The target is a Roadblock/LAMTOR2 domain-containing protein from Gemmatimonas, and the sequence used here may be just one domain of it. The site is mostly helical and draws on both ends of the chain, mixing leucines with polar and charged side chains. The binder is a nanobody of 118 residues.

Target sequence: MATIRDLVNTLRRRDGVDAAVVLGRDGLLIDGTASDALDAEGLAAHVPPMALAAVEMGFAAQRGDFGLMVLEYSRGSVIVTSLSSDAFLLVLLQPEANLATLLYELRRHRAQLSALV

Starting nanobody: QVQLVETGGGLVQPGGSLKLSCAASGSSITDYVMGWYRQAPGKQRELVATMVLDLGIVSEDSVKGRFTISRDNAKNTVYLQMNSLKPEDTAVYYCNADEKTPSGRDYWGQGTQVTVSS

The predicted pose of the binder on its target:
Amino acid sequence: MATIRDLVNTLRRRDGVDAAVVLGRDGLLIDGTASDALDAEGLAAHVPPMALAAVEMGFAAQRGDFGLMVLEYSRGSVIVTSLSSDAFLLVLLQPEANLATLLYELRRHRAQLSALV
Amino acid sequence: QVQLVETGGGLVQPGGSLKLSCAASGSSITDYVMGWYRQAPGKQRELVATMVLDLGIVSEDSVKGRFTISRDNAKNTVYLQMNSLKPEDTAVYYCNADEKTPSGRDYWGQGTQVTVSS
């Protein structure tokens, strides 16, 4: 059976992925790894405030529940997505990473991935 | 465009095992989210297992612990290992390839019959 650790590992094996982190709604790390210069627990702790703001935007815009956000920076991107009512996934990407394919897999197959948490 | 051919179905006694194969041609299976579905007579087609983000995920509760999805990229083939088969596993099993693009489409095989009976 696939596990949360397996999800983290498969994401980290993709080219250009510097971090893959699964966290609870309180921002505490469930499982995750990051490259040596990064702090996986620190990355996870930033998610709840961002998710709250995104939820408030969805309510204000009458767009429904939060699913996924992409933050583009000068040296890469961060994906934050809901995996379940209890968990988020954060993925940190270098500029050369294939963002589009990863976004498609996460959006299209979220229901299957939610079975892991 | 990918073409899918399922093999390995047949008649098996309860408690037996089968391994289904889905041979793909025309495109690499790594360009798709590969999955197995099944449809029993008079029932809706249901998802059994998928390879999402290269992880084998079994979606049907009644087969968890008994069925395993795997793949062999060199042979461009996806497998479904079915152990401890029960009469309620009797169905036509279909391979599905879902393109990893927003404009992508699903491709289906013709199916292979699995019958679990004494």

Residues are numbered sequentially along each chain, without an antibody numbering scheme. Every structure and outcome here is computed, and none has been measured at the bench.

At the start, the nanobody's CDR2 lies across the target's D6, L7, T10 and L11 and reaches E105, H109, Q112 and L113. CDR1 meets the target's H109, while CDR3 runs along T101, Y104, E105 and R108. Edits always refer to the nanobody, and each variant is compared with the baseline, the leading design at that point.

## Variant 1: T101D

T101D leaves computed binding essentially unchanged, and the baseline stays. This CDR3 residue only grazes the target's Y104, whether it is threonine or aspartate. The new negative charge finds no partner, which probably explains the indifference.

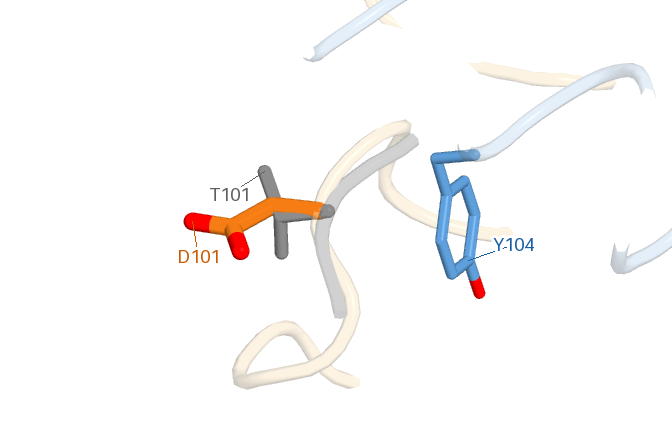
T101D beside the target's Y104, with the old side chain in gray, the new one in orange and target residues in blue, as in every close-up. Here and below, any dashes link polar atoms that lie close in one sampled model; the text counts only contacts that most of the models share.

## Variant 2: V33T + D98N

V33T + D98N is expected to enhance affinity, and it becomes the baseline. In CDR1, threonine keeps valine's place against the target's H109 and adds a hydrogen bond to it, a sensible use of a hydroxyl beside a histidine. In CDR3, D98 had a salt bridge to the target's R108 and a hydrogen bond to H109; neutral N98 exchanges these for a hydrogen bond to Y104. The nanobody's P102 slips off that tyrosine. We cannot divide the credit between the edits, but the design evidently can spare this salt bridge.

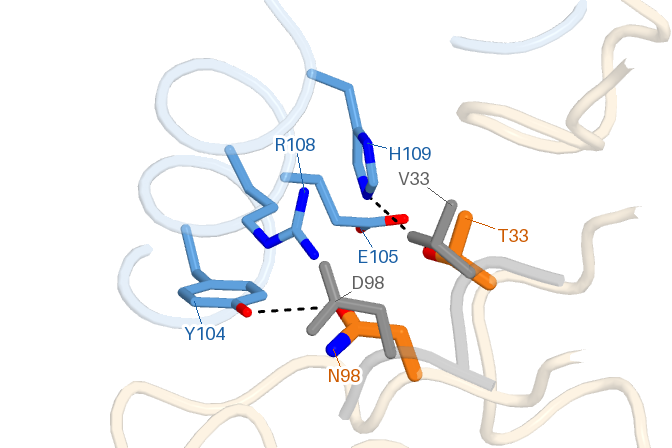
D98N and V33T with the target's Y104, E105, R108 and H109.

## Variant 3: S59L + E99D

With S59L + E99D the modelled interaction gets much weaker, so neither edit is kept. In CDR2, leucine leans on the target's Q112, which serine only brushed, and the nanobody's T50 settles there too. Position 99 in CDR3 stays at the fringe of the target's Y104. The contacts do not explain the loss. The cost could lie in the conformation of either loop.

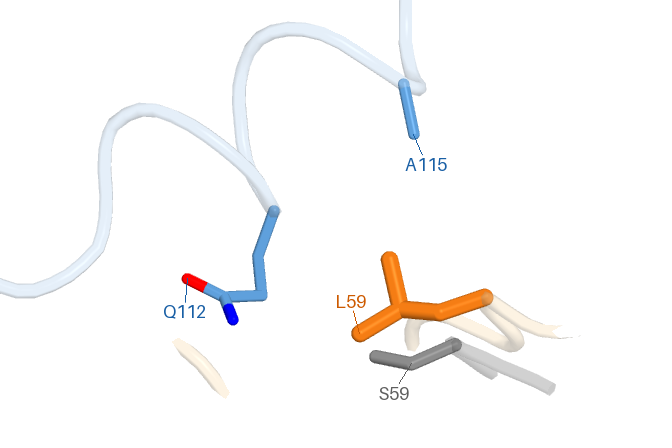
S59L with the target's Q112 and A115.

## Variant 4: D54N + N98Q

The predicted effect of D54N + N98Q is negative, and the baseline stands. Position 54 in CDR2 makes only glancing contact with the target's T10, charged or not. Glutamine at 98, one methylene longer than asparagine, moves its hydrogen bond from the target's Y104 to R108, while the nanobody's P102 returns to Y104. The shorter amide may fit better, though removing the charge at 54 could equally be responsible.

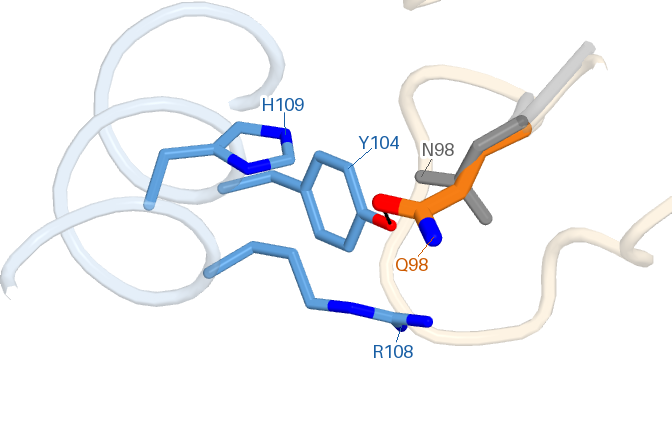
N98Q with the target's Y104, R108 and H109.

## Variant 5: V52A

Computed binding goes up with V52A, which is carried forward. Valine at this CDR2 position touched the target's H109, Q112 and L113, whereas alanine keeps only H109. Elsewhere, the nanobody's S59 gains a hydrogen bond to Q112 and its N98 comes to rest against R108, although its K100 loses a salt bridge to E105. My reading is that the branched valine was a little bulky, and trimming it lets the neighbours sit better along the helix.

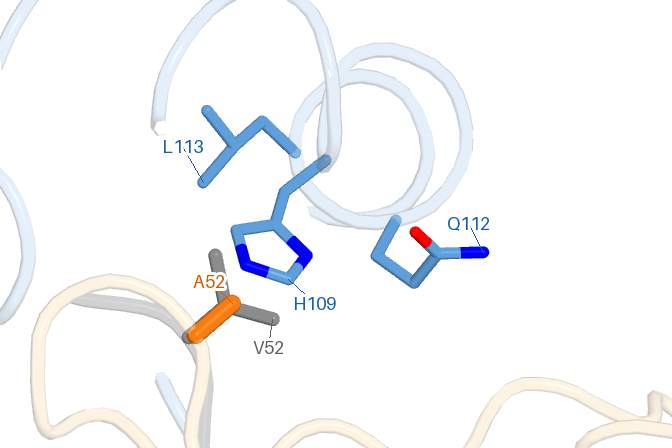
V52A with the target's H109, Q112 and L113.

## Variant 6: N98V + D106E

N98V + D106E is expected to reduce affinity sharply and is dropped. The baseline's N98 hydrogen-bonds to the target's Y104 and R108. Valine still touches the arginine but has no polar group to offer. Farther along CDR3, glutamate at 106 fails to keep aspartate's salt bridge to R108, or any steady contact, despite having the same charge. The bond from the nanobody's S59 to Q112 also goes. Both edits remove polar partners from R108, a plausible cause of the decline.

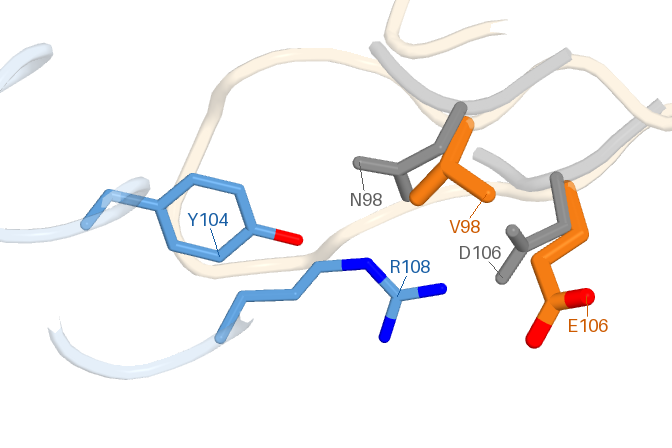
N98V and D106E with the target's Y104 and R108.

## Variant 7: L53F + K100L

The modelled interaction gets weaker with L53F + K100L, leaving the baseline in place. In CDR2, phenylalanine preserves leucine's backbone hydrogen bond to the target's T10 and its contacts with E105 and L113, and extends to L7, L11, L106 and H109. That looks like a good use of a leucine-rich patch. In CDR3, leucine at 100 still lies against the target's E105, but puts a hydrocarbon beside an acid where a positive charge used to be. I suspect that substitution, though this pair alone cannot settle it.

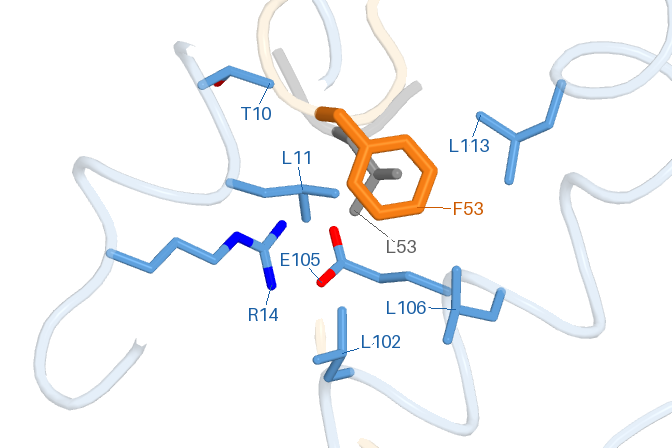
L53F with the target's T10, L11, R14, L102, E105, L106 and L113.

## Variant 8: P102Y

P102Y is expected to hurt binding and is not adopted. In the current baseline, this CDR3 proline rests against the target's Y104. Tyrosine, though larger, hardly reaches it. Proline also restricts the backbone, so the edit may cost both a contact and some of the loop's shape.

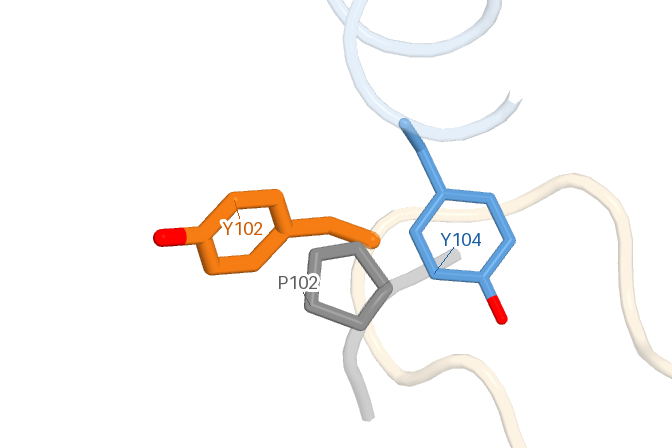
P102Y with the target's Y104.

## Variant 9: T50N + L55Y

For T50N + L55Y, computed binding goes down steeply, and both CDR2 edits are discarded. T50 only skimmed the target's H109 and Q112, while asparagine hydrogen-bonds to Q112. Tyrosine at 55 keeps the target's D6 and T10 but trades L7 for A2.

The surroundings change too. The nanobody's L53 reaches the target's L106 but loses its backbone bond to T10. Its D54 gains a salt bridge to R14 while coming close to the like-charged E105, and its N98 no longer lies against R108. CDR2 seems to have been pushed out of its seat, at a price the new polar contacts do not cover.

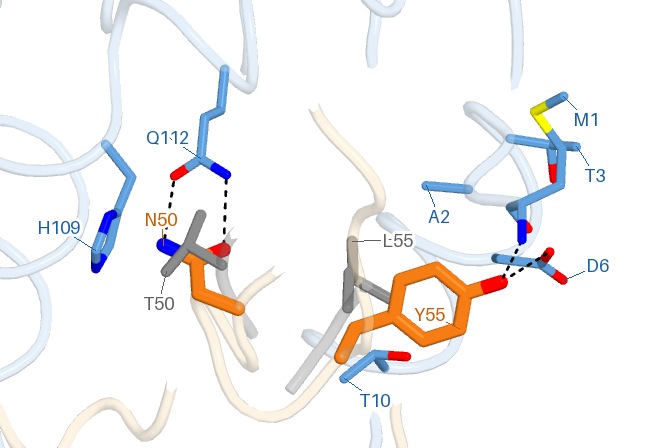
L55Y and T50N with the target's M1, A2, T3, D6, T10, H109 and Q112.

## Variant 10: L53F + S59P

L53F + S59P has a positive predicted effect and gives us a new baseline. F53 again keeps the backbone bond to the target's T10, adding L11, L106 and H109 to leucine's contacts with E105 and L113. Proline at 59 replaces serine's hydrogen bond to the target's Q112 with close nonpolar contact. The nanobody's T50 also meets Q112, its framework K64 reaches M1, and its P102 touches the target's A100.

The aromatic ring plausibly fills the hydrophobic patch better, and proline may steady the end of CDR2. The result strengthens the suspicion about K100L in variant 7, although L53F is not tested alone in either case.

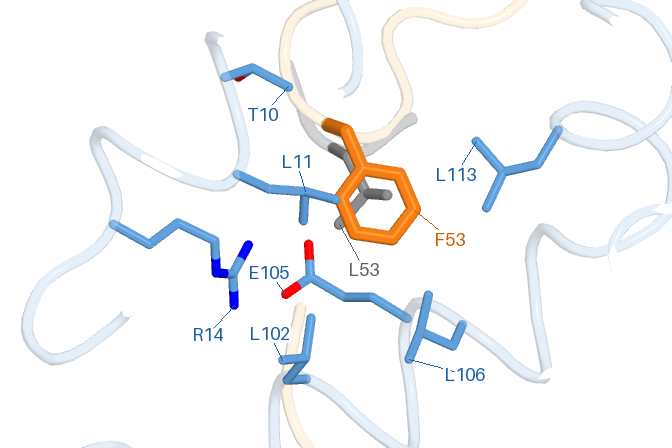
L53F with the target's T10, L11, R14, L102, E105, L106 and L113.

## Variant 11: D54A + P59Y

D54A + P59Y is expected to hurt a great deal, so the baseline holds. D54 was only lightly in touch with the target's T10, and P59 sat against Q112. The variant has no reliable predicted binding geometry, so there are no new contacts to read. Aspartate may support the CDR2 turn, or tyrosine may be too large at 59, but both ideas are conjecture.

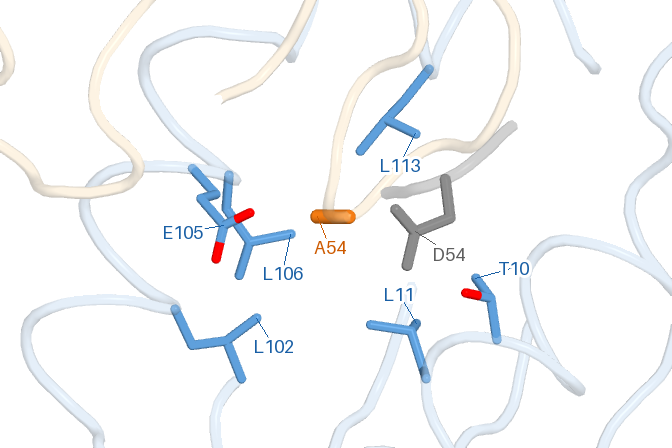
D54A, with the variant laid onto the earlier design's pose, near the target's T10, L11, L102, E105, L106 and L113.

## Variant 12: F53L + P59E

F53L + P59E makes the modelled interaction far weaker and is set aside. Leucine retains the backbone bond to the target's T10 but gives up L11, L106 and H109. Glutamate at 59 both touches and hydrogen-bonds to the target's Q112. In CDR3, N98 loses its close packing with the target's Y104, and P102 leaves A100. The added bond apparently cannot make up for a less filled patch, the missing proline, or both.

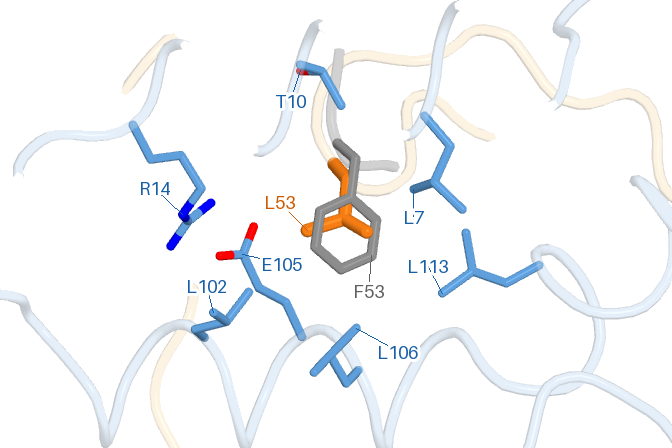
F53L with the target's L7, T10, R14, L102, E105, L106 and L113.

## Variant 13: K100W

The predicted effect of K100W is strongly negative, and lysine stays. K100 lay along the target's E105 and made a backbone hydrogen bond to the target's T101. With tryptophan, the nanobody can no longer be placed with confidence. This single edit shows that the position is sensitive. Together with K100L, it suggests that a flexible, positive side chain suits this acidic spot better than a hydrophobic one, even without a steady salt bridge.

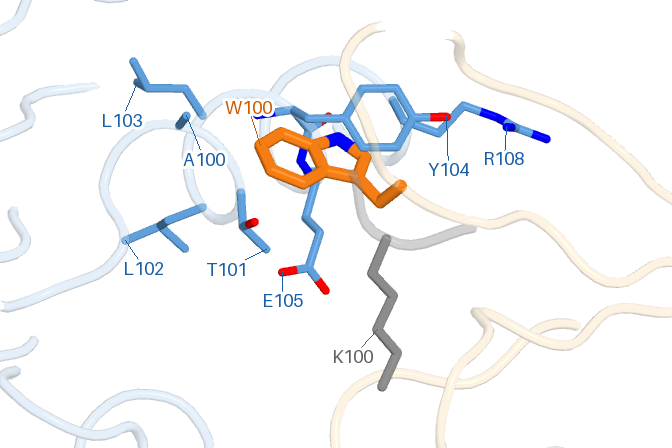
K100W, with the variant laid onto the earlier design's pose, near the target's A100, T101, L102, L103, Y104, E105 and R108.

## Variant 14: T33L + G104S

Computed binding falls a long way with T33L + G104S, and neither edit survives. T33 touched only the target's H109, while leucine spreads to Y104, E105 and R108. In CDR3, serine lies against the target's Y104 and hydrogen-bonds to it, where glycine was marginal.

Meanwhile, the nanobody's F53 shifts from H109 toward the target's L7 and L102, and its L55 reaches A2. Its T50 comes off Q112, and its N98 loses packing with Y104. The added bulk probably displaces a fit that was already snug, and losing glycine may also strain CDR3.

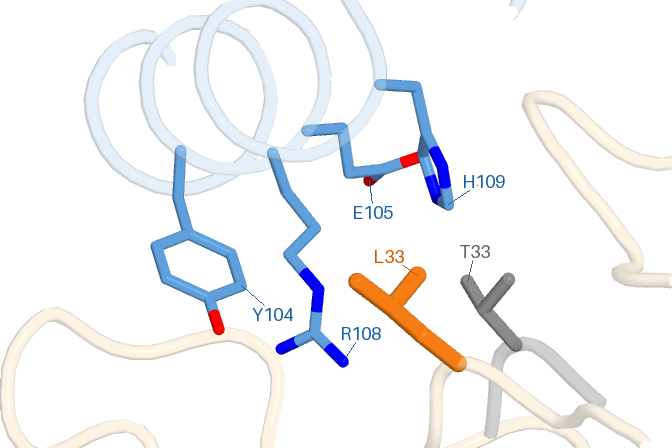
T33L with the target's Y104, E105, R108 and H109.

## Variant 15: N98E

N98E is expected to reduce affinity, so asparagine is retained. Glutamate keeps the hydrogen bond to the target's Y104, though not the packing against it, and forms a salt bridge with R108. However, the nanobody's D106 loses its own bridge to that arginine. Its K100 loses the backbone bond to the target's T101, and its P102 moves from A100 to Y104. The longer acid seems to compete with D106 and pull CDR3 out of position.

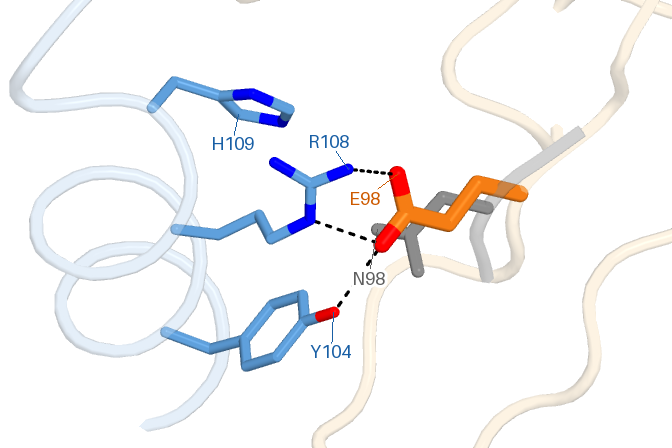
N98E with the target's Y104, R108 and H109.

## Variant 16: F53I + D54V

With F53I + D54V the modelled interaction gets much weaker, and the baseline is unchanged. F53 held the backbone bond to the target's T10 and filled the patch around L11, L106 and L113, with D54 at the edge of T10. The variant yields no trustworthy pose. Adjacent beta-branched residues may distort the CDR2 turn, and isoleucine lacks the ring's reach, but we cannot separate these effects.

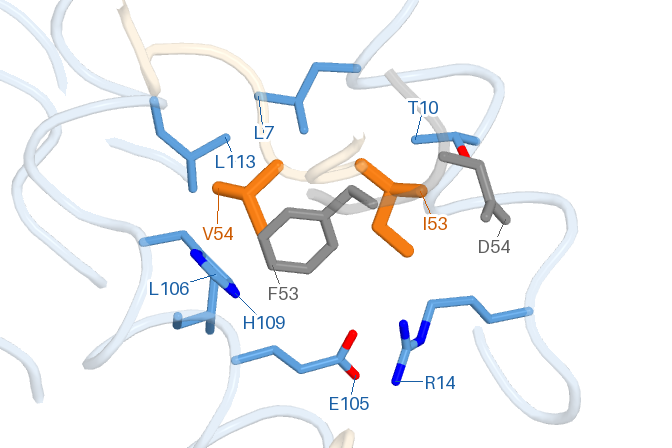
F53I and D54V, with the variant laid onto the earlier design's pose, near the target's L7, T10, R14, E105, L106, H109 and L113.

## What the target wants

The best design is variant 10, which carries V33T + V52A + L53F + S59P + D98N relative to the start. Its predicted binding is much stronger than the starting nanobody's, and its interface is modelled with confidence.

Final nanobody: QVQLVETGGGLVQPGGSLKLSCAASGSSITDYTMGWYRQAPGKQRELVATMAFDLGIVPEDSVKGRFTISRDNAKNTVYLQMNSLKPEDTAVYYCNANEKTPSGRDYWGQGTQVTVSS

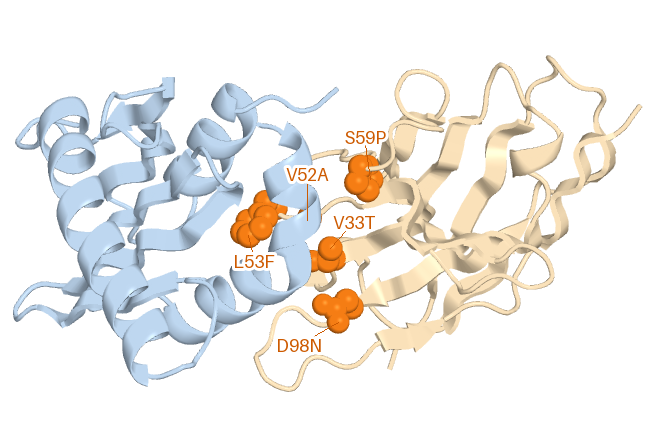
The whole final complex, with the target in pale blue, the binder in pale orange and the side chains that differ from the start as orange spheres.

The predictions favor a hydrophobic anchor in CDR2. The nanobody's F53 sits among the target's L11, E105, L106, H109 and L113 with its backbone bonded to T10, while its L55 covers D6, L7 and T10. Beside the target's H109, small residues are preferred: alanine at 52, supported by a single edit, and threonine at 33, supported only in combination. The nanobody's L47, T50, I57 and P59 surround the target's Q112.

In CDR3, the predictions favor short polar side chains near the target's Y104 and R108, with a neutral amide at 98 and aspartate at 106 supplying the salt bridge. They also favor lysine at 100, beside the target's E105, and proline at 102.

They argue against hydrophobic replacements for the nanobody's K100, tyrosine at 102 and a longer acid at 98. Extra bulk at 33 or 55 and any replacement of D54 also look risky, though those were tried only in pairs. On this target, a new contact is expected to help only if the ones already in place are not too badly disturbed.